# Designing a minibinder for estrogen sulfotransferase Ste2-like

The target is estrogen sulfotransferase Ste2-like from Saccoglossus kowalevskii.

Target sequence: MVDAETIANSRIDIQVDKIRRFQVRSDDIFVITYPKSGTTWMKELVPLVLNGGDIEAIKDKAPDARMPYIDFALTSDLLVKNMLSDFGVNEDFDLNKRMSPRTMVSHLEAKYLPQQIEEKKCKVIYVARNPKDVAVSCFHFVQALLKRIDNSQCYKSFSAFLPDFIICKNDAQHVIYDGSLWKDHVLHWWSRRHDSNVLFMFYEDMKQVNSIFTHYTSHHIKRKSRVNMCLIF

Starting binder: MGKEKIKKLRKLAMKVAKLLRKAKKKKAKKRRKNGDDDDDDDDDDLEEEIEELAEALRFLLISIVLLAMKQRERRRR

The two are predicted to dock like this:
């Protein structure tokens, strides 16, 4: 009999193949980011824009059900499926049954994404953030998590963390995200920023716009933020 | 070496999921007892914990997939 670990490893290999071979539609929308580069904000904005600003139309579903991560949404691993329910993603969730346009999120480097993204020219929204700010955000996030699960593994300082972030060499220190150098992740989409199906954005530009609109919405004007988001799409 | 790291990440994901469920139960229990008049500071801390644990779980699941992709890449060499 095959042990549980061998079964789990073979299911991960199947999931990897499912991601690469995922059948993309020409009107699919992929939001792609390196971690800590604005994904949470985009997971709120994209569904809102697609529904014409109707918050009530999208409130009933959890964010991860509205914009699933392709990275793990195709899993057949029962352990992972149980964890997806913690995100409000039902076991009967089937991305292939979703109405177009489908919206998906990924942190995967381009070479690991569905191959058909290139062929079908579906919409890609890439959000890049200053890598020093990404590193700082990752550091604080990792430290907060490690304090909860094993305080003895906390980094002594940002300087101790930074090599693991930059070169991805330490197994124990990649507890949260291990895989892609920021440079490799960003440069692929930077080189394609002029493609008609690619919208390359900077987190800092979005944050600046959001700060202005937060000021105005607390005072006067909601409609300007909706119009600006329509122009982005 | 890559198999051992995937095993470690899976164990960590299970631990984080357990912590997330515990935090969600604590929030639900607190809301039943206090209703909508909860202290904002305590409520904000617990909600922040839930968001952090959920995000950590997402990254762990993604890291498992990405590590598997990288290991397959290396084996072809």

All structures and binding changes described here are computed predictions, not laboratory measurements.

## The middle of helix 2

What happens on swapping binder Leu66, which rests against target Leu108, Tyr112, Tyr177 and Gly179, to Gly? The variant is predicted to weaken binding, so the starting design remains the parent, the best design so far. Glycine only grazes Gly179, and the lost nonpolar contact may matter in this parent.

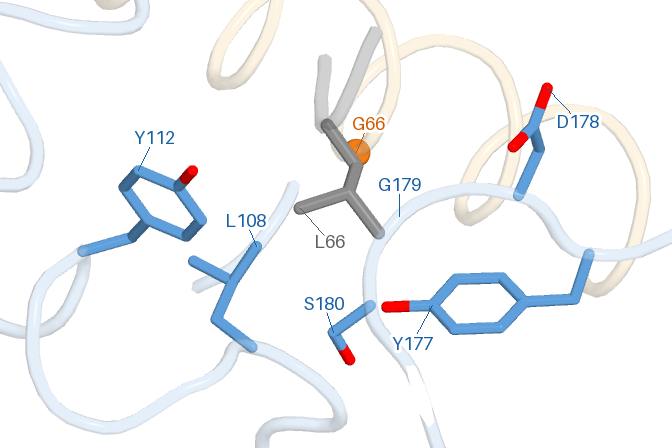
Leu66 to Gly, with the old side chain gray, the new residue orange and target residues, including Leu108, Tyr112 and Tyr177, blue. Each close-up shows one of several predicted models, with close polar atoms joined by dashes; the text goes by what most predictions agree on, which may be fewer bonds.

Binder Ile62 touches target Tyr69, Asp71, Phe72 and His107, so how does Ile62 to Lys fare? It is expected to reduce affinity. Lysine keeps those neighbors and hydrogen-bonds to His107, but confining a long, charged side chain among aromatic rings may cost more than the bond returns.

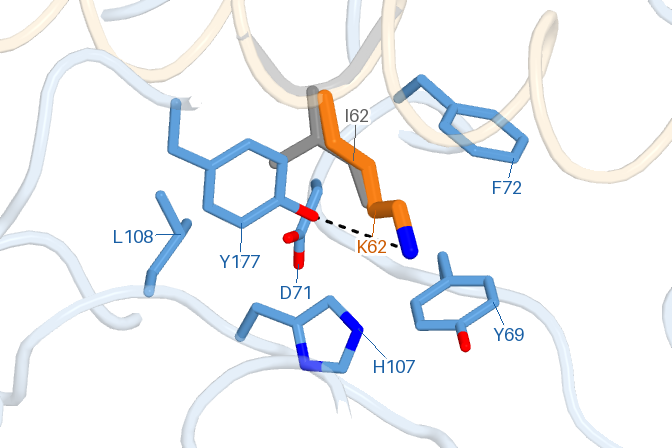
Ile62 to Lys among target Tyr69, Asp71, Phe72 and His107.

What about Ile62 to Thr, together with Leu12 to Asp beside target Ile149 and Ala68 to Tyr beside target Ile12? This variant is predicted to boost binding and becomes the parent. Thr62 hydrogen-bonds to target Asp71, Asp12 stays against Ile149, and Tyr68 extends to target Gln15. A small polar partner may suit Asp71, though no swap can be credited alone.

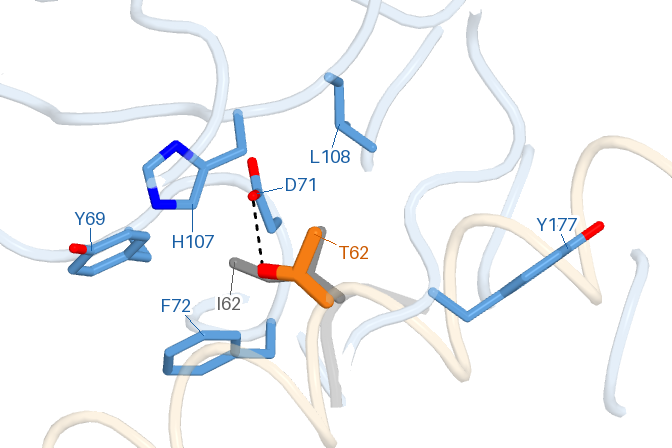
Ile62 to Thr near target Tyr69, Asp71, Phe72 and His107.

## Helix 1 and the flanks of helix 2

Binder Arg10 pairs with target Asp77, Met14 touches Leu79 and Met83, and Ser63 bonds to the Tyr177 backbone. What follows from Arg10 to Lys, Met14 to Ile and Ser63 to Leu? Predicted binding holds steady, and the parent stays. Both polar links vanish, perhaps offset by Lys10 and Ile14 reaching target Ile7.

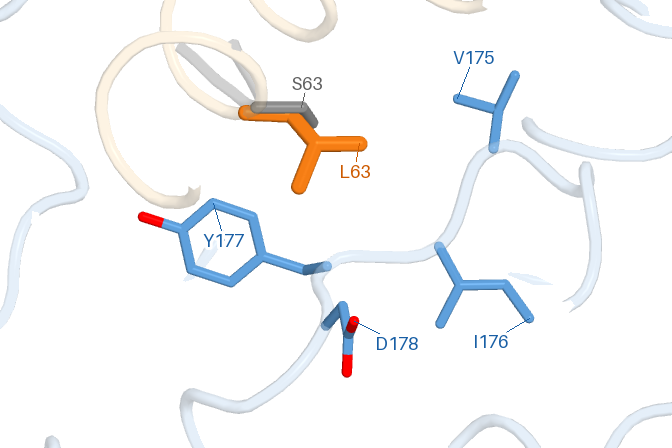
Ser63 to Leu beside target Ile176 and Tyr177.

Binder Ile6 has no lasting contact, Tyr68 meets target Ile12 and Gln15, and Arg72 forms salt bridges with target Asp13 and Asp17. How do Ile6 to Arg, Tyr68 to Asn and Arg72 to Tyr compare? Expected affinity is about the same, and none is kept. Arg6 brushes Ile12, Asn68 stays against it, and Tyr72 lies on target Asp13 and Val16, suggesting that the salt bridges are replaceable.

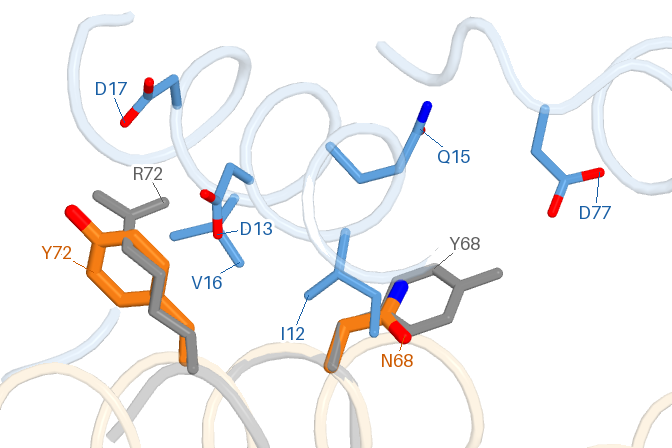
Arg72 to Tyr and Tyr68 to Asn near target Ile12, Asp13, Gln15 and Asp17.

What does binder Lys7 to Ile do, at a position with no stable target contact? Predicted binding is essentially unchanged, so the parent stands. Isoleucine finds no partner either, which probably explains the result.

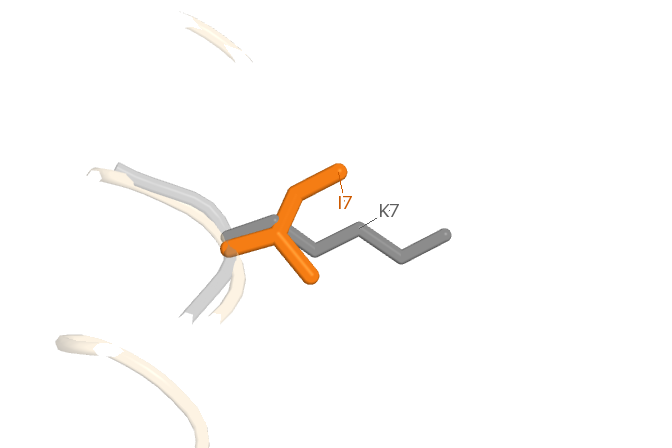
Lys7 to Ile, with no target residue close enough to draw.

Binder Leu19 touches target Arg148, while Phe59 sits among target Pro35, Lys36, His107, Phe141 and Ile176. What comes of Leu19 to Trp and Phe59 to Ile, plus Tyr68 to Leu beside target Ile12 and Gln15? There is no clear predicted change, and the swaps are dropped. Ile59 retains only Phe141 and Ile176, and Leu68 only Ile12, but Trp19 adds target Ile149, possibly compensating.

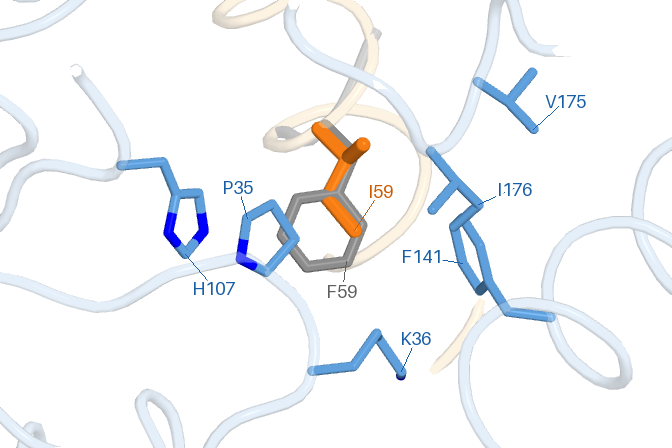
Phe59 to Ile near target Pro35, His107, Phe141 and Ile176.

Binder Leu67 lacks a steady partner, so what does Leu67 to Met bring? The prediction stays level, leaving the parent in place. Methionine skims target Asp178, probably too lightly to matter.

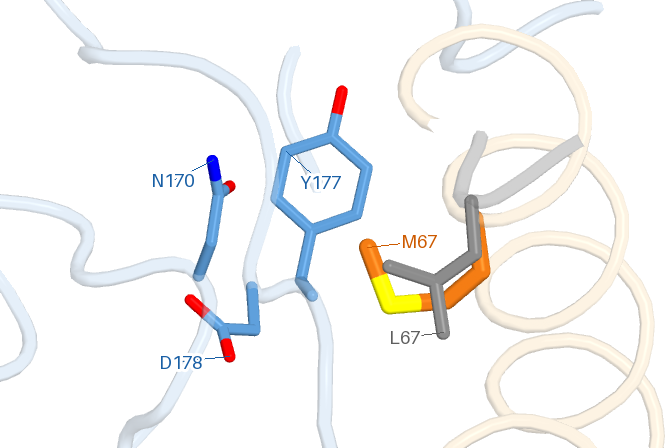
Leu67 to Met near target Asn170, Tyr177 and Asp178.

Binder Ala13 touches target Met83, and Glu55 pairs with target Lys36 while leaning on Phe141. What if Ala13 to Ser and Glu55 to Ala accompany Leu67 to Met? Expected affinity is again similar, and nothing carries forward. Ser13 keeps Met83, Ala55 keeps Phe141, and Met67 meets target Asp178. The Lys36 salt bridge appears dispensable.

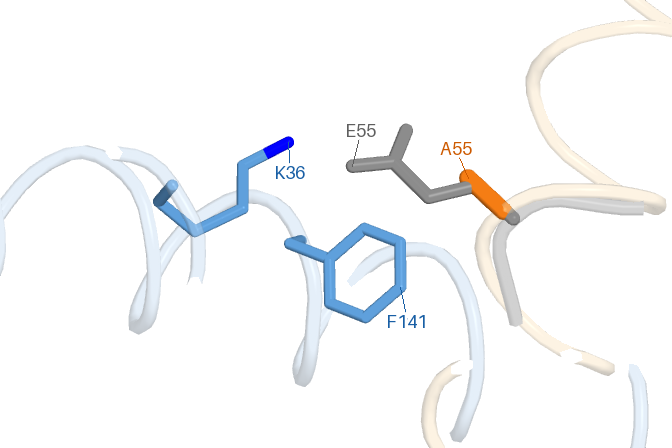
Glu55 to Ala beside target Lys36 and Phe141.

## Around target Phe87, Tyr112 and Tyr177

Binder Arg21 forms a salt bridge with target Asp86, Leu57 covers Met83 and Phe87, and Phe59 occupies the site by Phe141. How does the design respond to Arg21 to Asn, Leu57 to Asn and Phe59 to Met? The result is a predicted loss. Asn21 disengages, Asn57 loses Met83, and Met59 loses target Lys36 and His107. The broken charge pair or a polar group on a greasy patch could be responsible, but their effects cannot be separated.

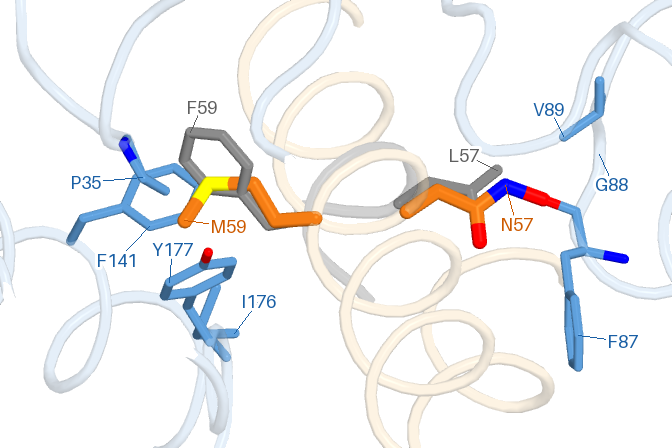
Phe59 to Met and Leu57 to Asn near target Pro35, Phe87, Phe141 and Ile176.

What does binder Leu66 to Gly do in the current parent, where leucine touches target Tyr112 and Tyr177? This time predicted binding hardly moves, and leucine stays. Glycine only brushes target Leu108, while binder Met69 gains contact there. The value of Leu66 seems to depend on the surrounding design.

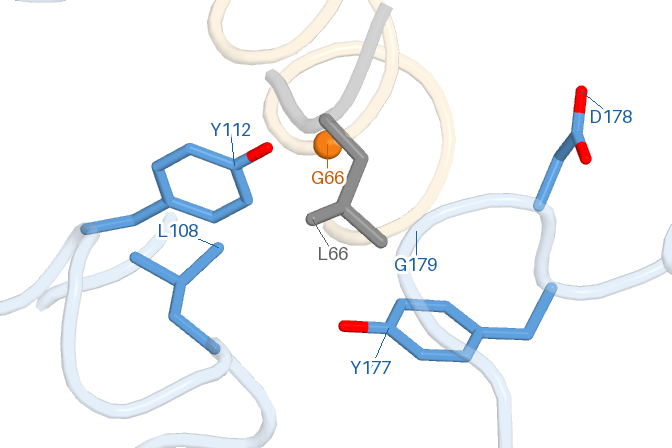
Leu66 to Gly near target Leu108, Tyr112 and Tyr177.

And Leu66 to Met, against those same tyrosines? Affinity is expected to remain similar, so the swap is set aside. Methionine keeps Tyr112 and exchanges Tyr177 for target Leu108, Gly179 and Ser180, apparently an even trade.

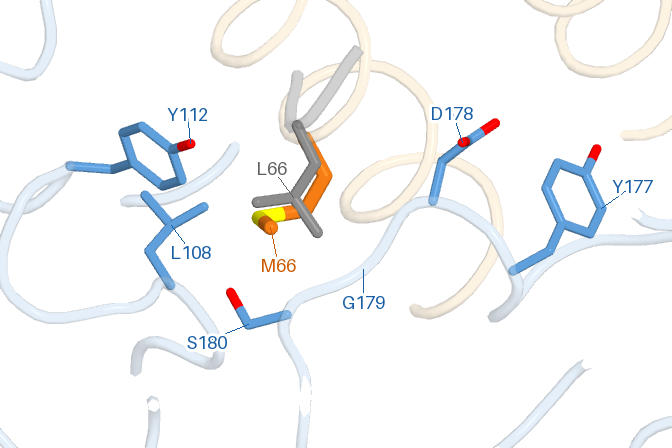
Leu66 to Met near target Leu108, Tyr112, Gly179 and Ser180.

Binder Lys24 hydrogen-bonds to the backbone of target Asp86. What happens when Lys24 to Met joins Leu66 to Phe and Leu67 to Met? The combination is predicted to impair binding. Met24 loses that bond, Phe66 leaves target Tyr177 for Asp178 and Gly179, and Met67 grazes Asp178. Binder Lys70 also loses its bond to the Gly179 backbone. Since Leu67 to Met is neutral alone, the missing bonds or the rigid ring are likelier causes.

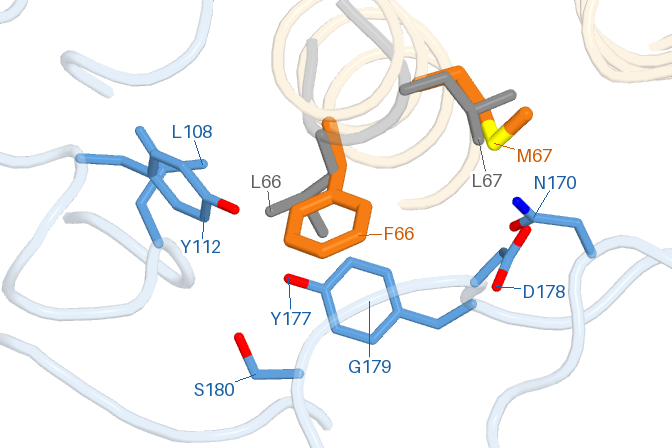
Leu66 to Phe and Leu67 to Met near target Tyr112, Tyr177, Asp178 and Gly179.

Binder Ser63 bonds to the target's Tyr177 backbone, so what does Ser63 to Tyr change? Predicted binding is much the same, and serine remains. Tyrosine spreads over target Val175, Ile176 and Tyr177 and hydrogen-bonds to Ile176 and Asp178. These richer contacts do not explain the flat result.

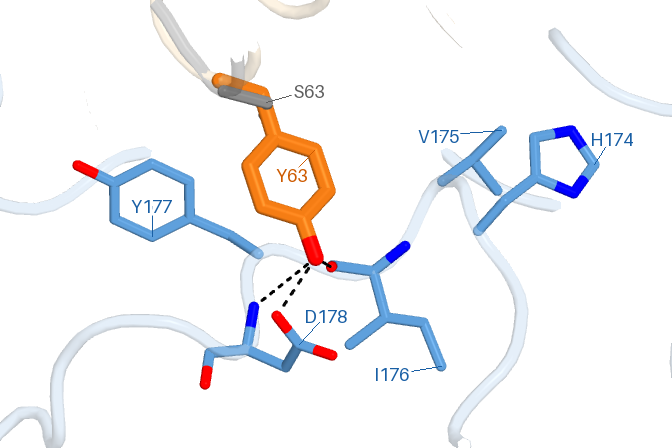
Ser63 to Tyr beside target Val175, Ile176, Tyr177 and Asp178.

## The target helix from Phe141 to Ile149

Binder Ala56 faces target Phe141 and Leu145. How does Ala56 to Phe fare? It is expected to enhance affinity, and this variant becomes the parent. The ring keeps both neighbors and adds target Ala144, while binder Phe59 now reaches Leu145. The larger side chain probably covers nonpolar surface that alanine leaves open.

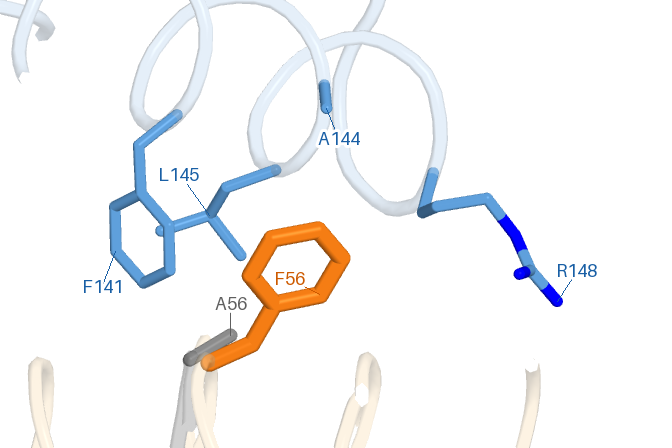
Ala56 to Phe beside target Phe141, Ala144, Leu145 and Arg148.

What of binder Leu19 to Met, where leucine lies against target Arg148? No real change in binding is predicted, and the parent stays. Methionine touches the same arginine and likely does the same job.

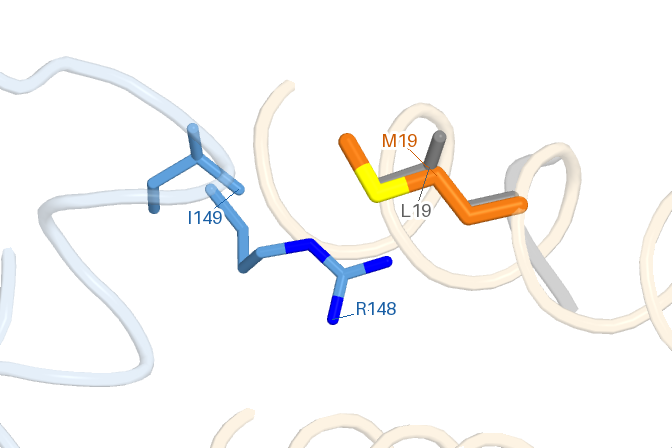
Leu19 to Met near target Arg148 and Ile149.

## The interface as a whole

The best design carries Leu12 to Asp, Ala56 to Phe, Ile62 to Thr and Ala68 to Tyr, a large predicted gain over the start.

Final binder: MGKEKIKKLRKDAMKVAKLLRKAKKKKAKKRRKNGDDDDDDDDDDLEEEIEELAEFLRFLLTSIVLLYMKQRERRRR

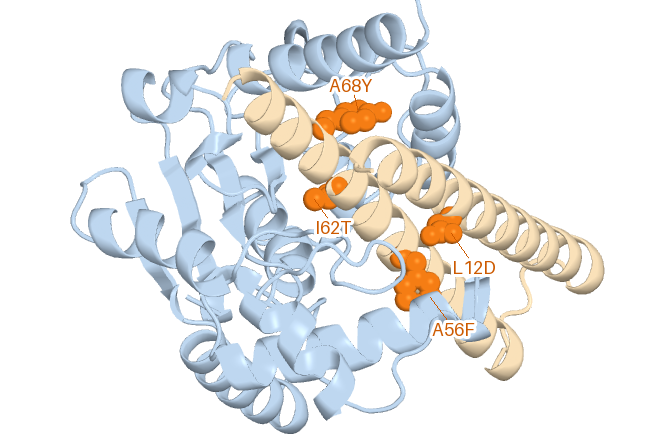
The final complex, with the target pale blue, the binder pale orange and side chains that differ from the start as orange spheres.

The predictions favor a largely nonpolar face on helix 2. The clearest evidence is for an aromatic ring at binder position 56, against target Phe141, Ala144 and Leu145. Binder Phe59 adjoins that patch, while Leu57 and Leu61 cover target Phe87. Thr62, hydrogen-bonded to target Asp71, is favored as part of a set with Asp12 and Tyr68. Leucine or methionine suits position 66, by target Tyr112.

The predictions argue against lysine at 62 and show glycine at 66 to be risky. Less certainly, because the swaps come in groups, they favor keeping binder Arg21 and Lys24 as partners for target Asp86, and avoiding asparagine at 57, methionine at 59 and phenylalanine at 66. The swaps at 7, 19, 63 and 67 bring no predicted gain, even when they add contacts.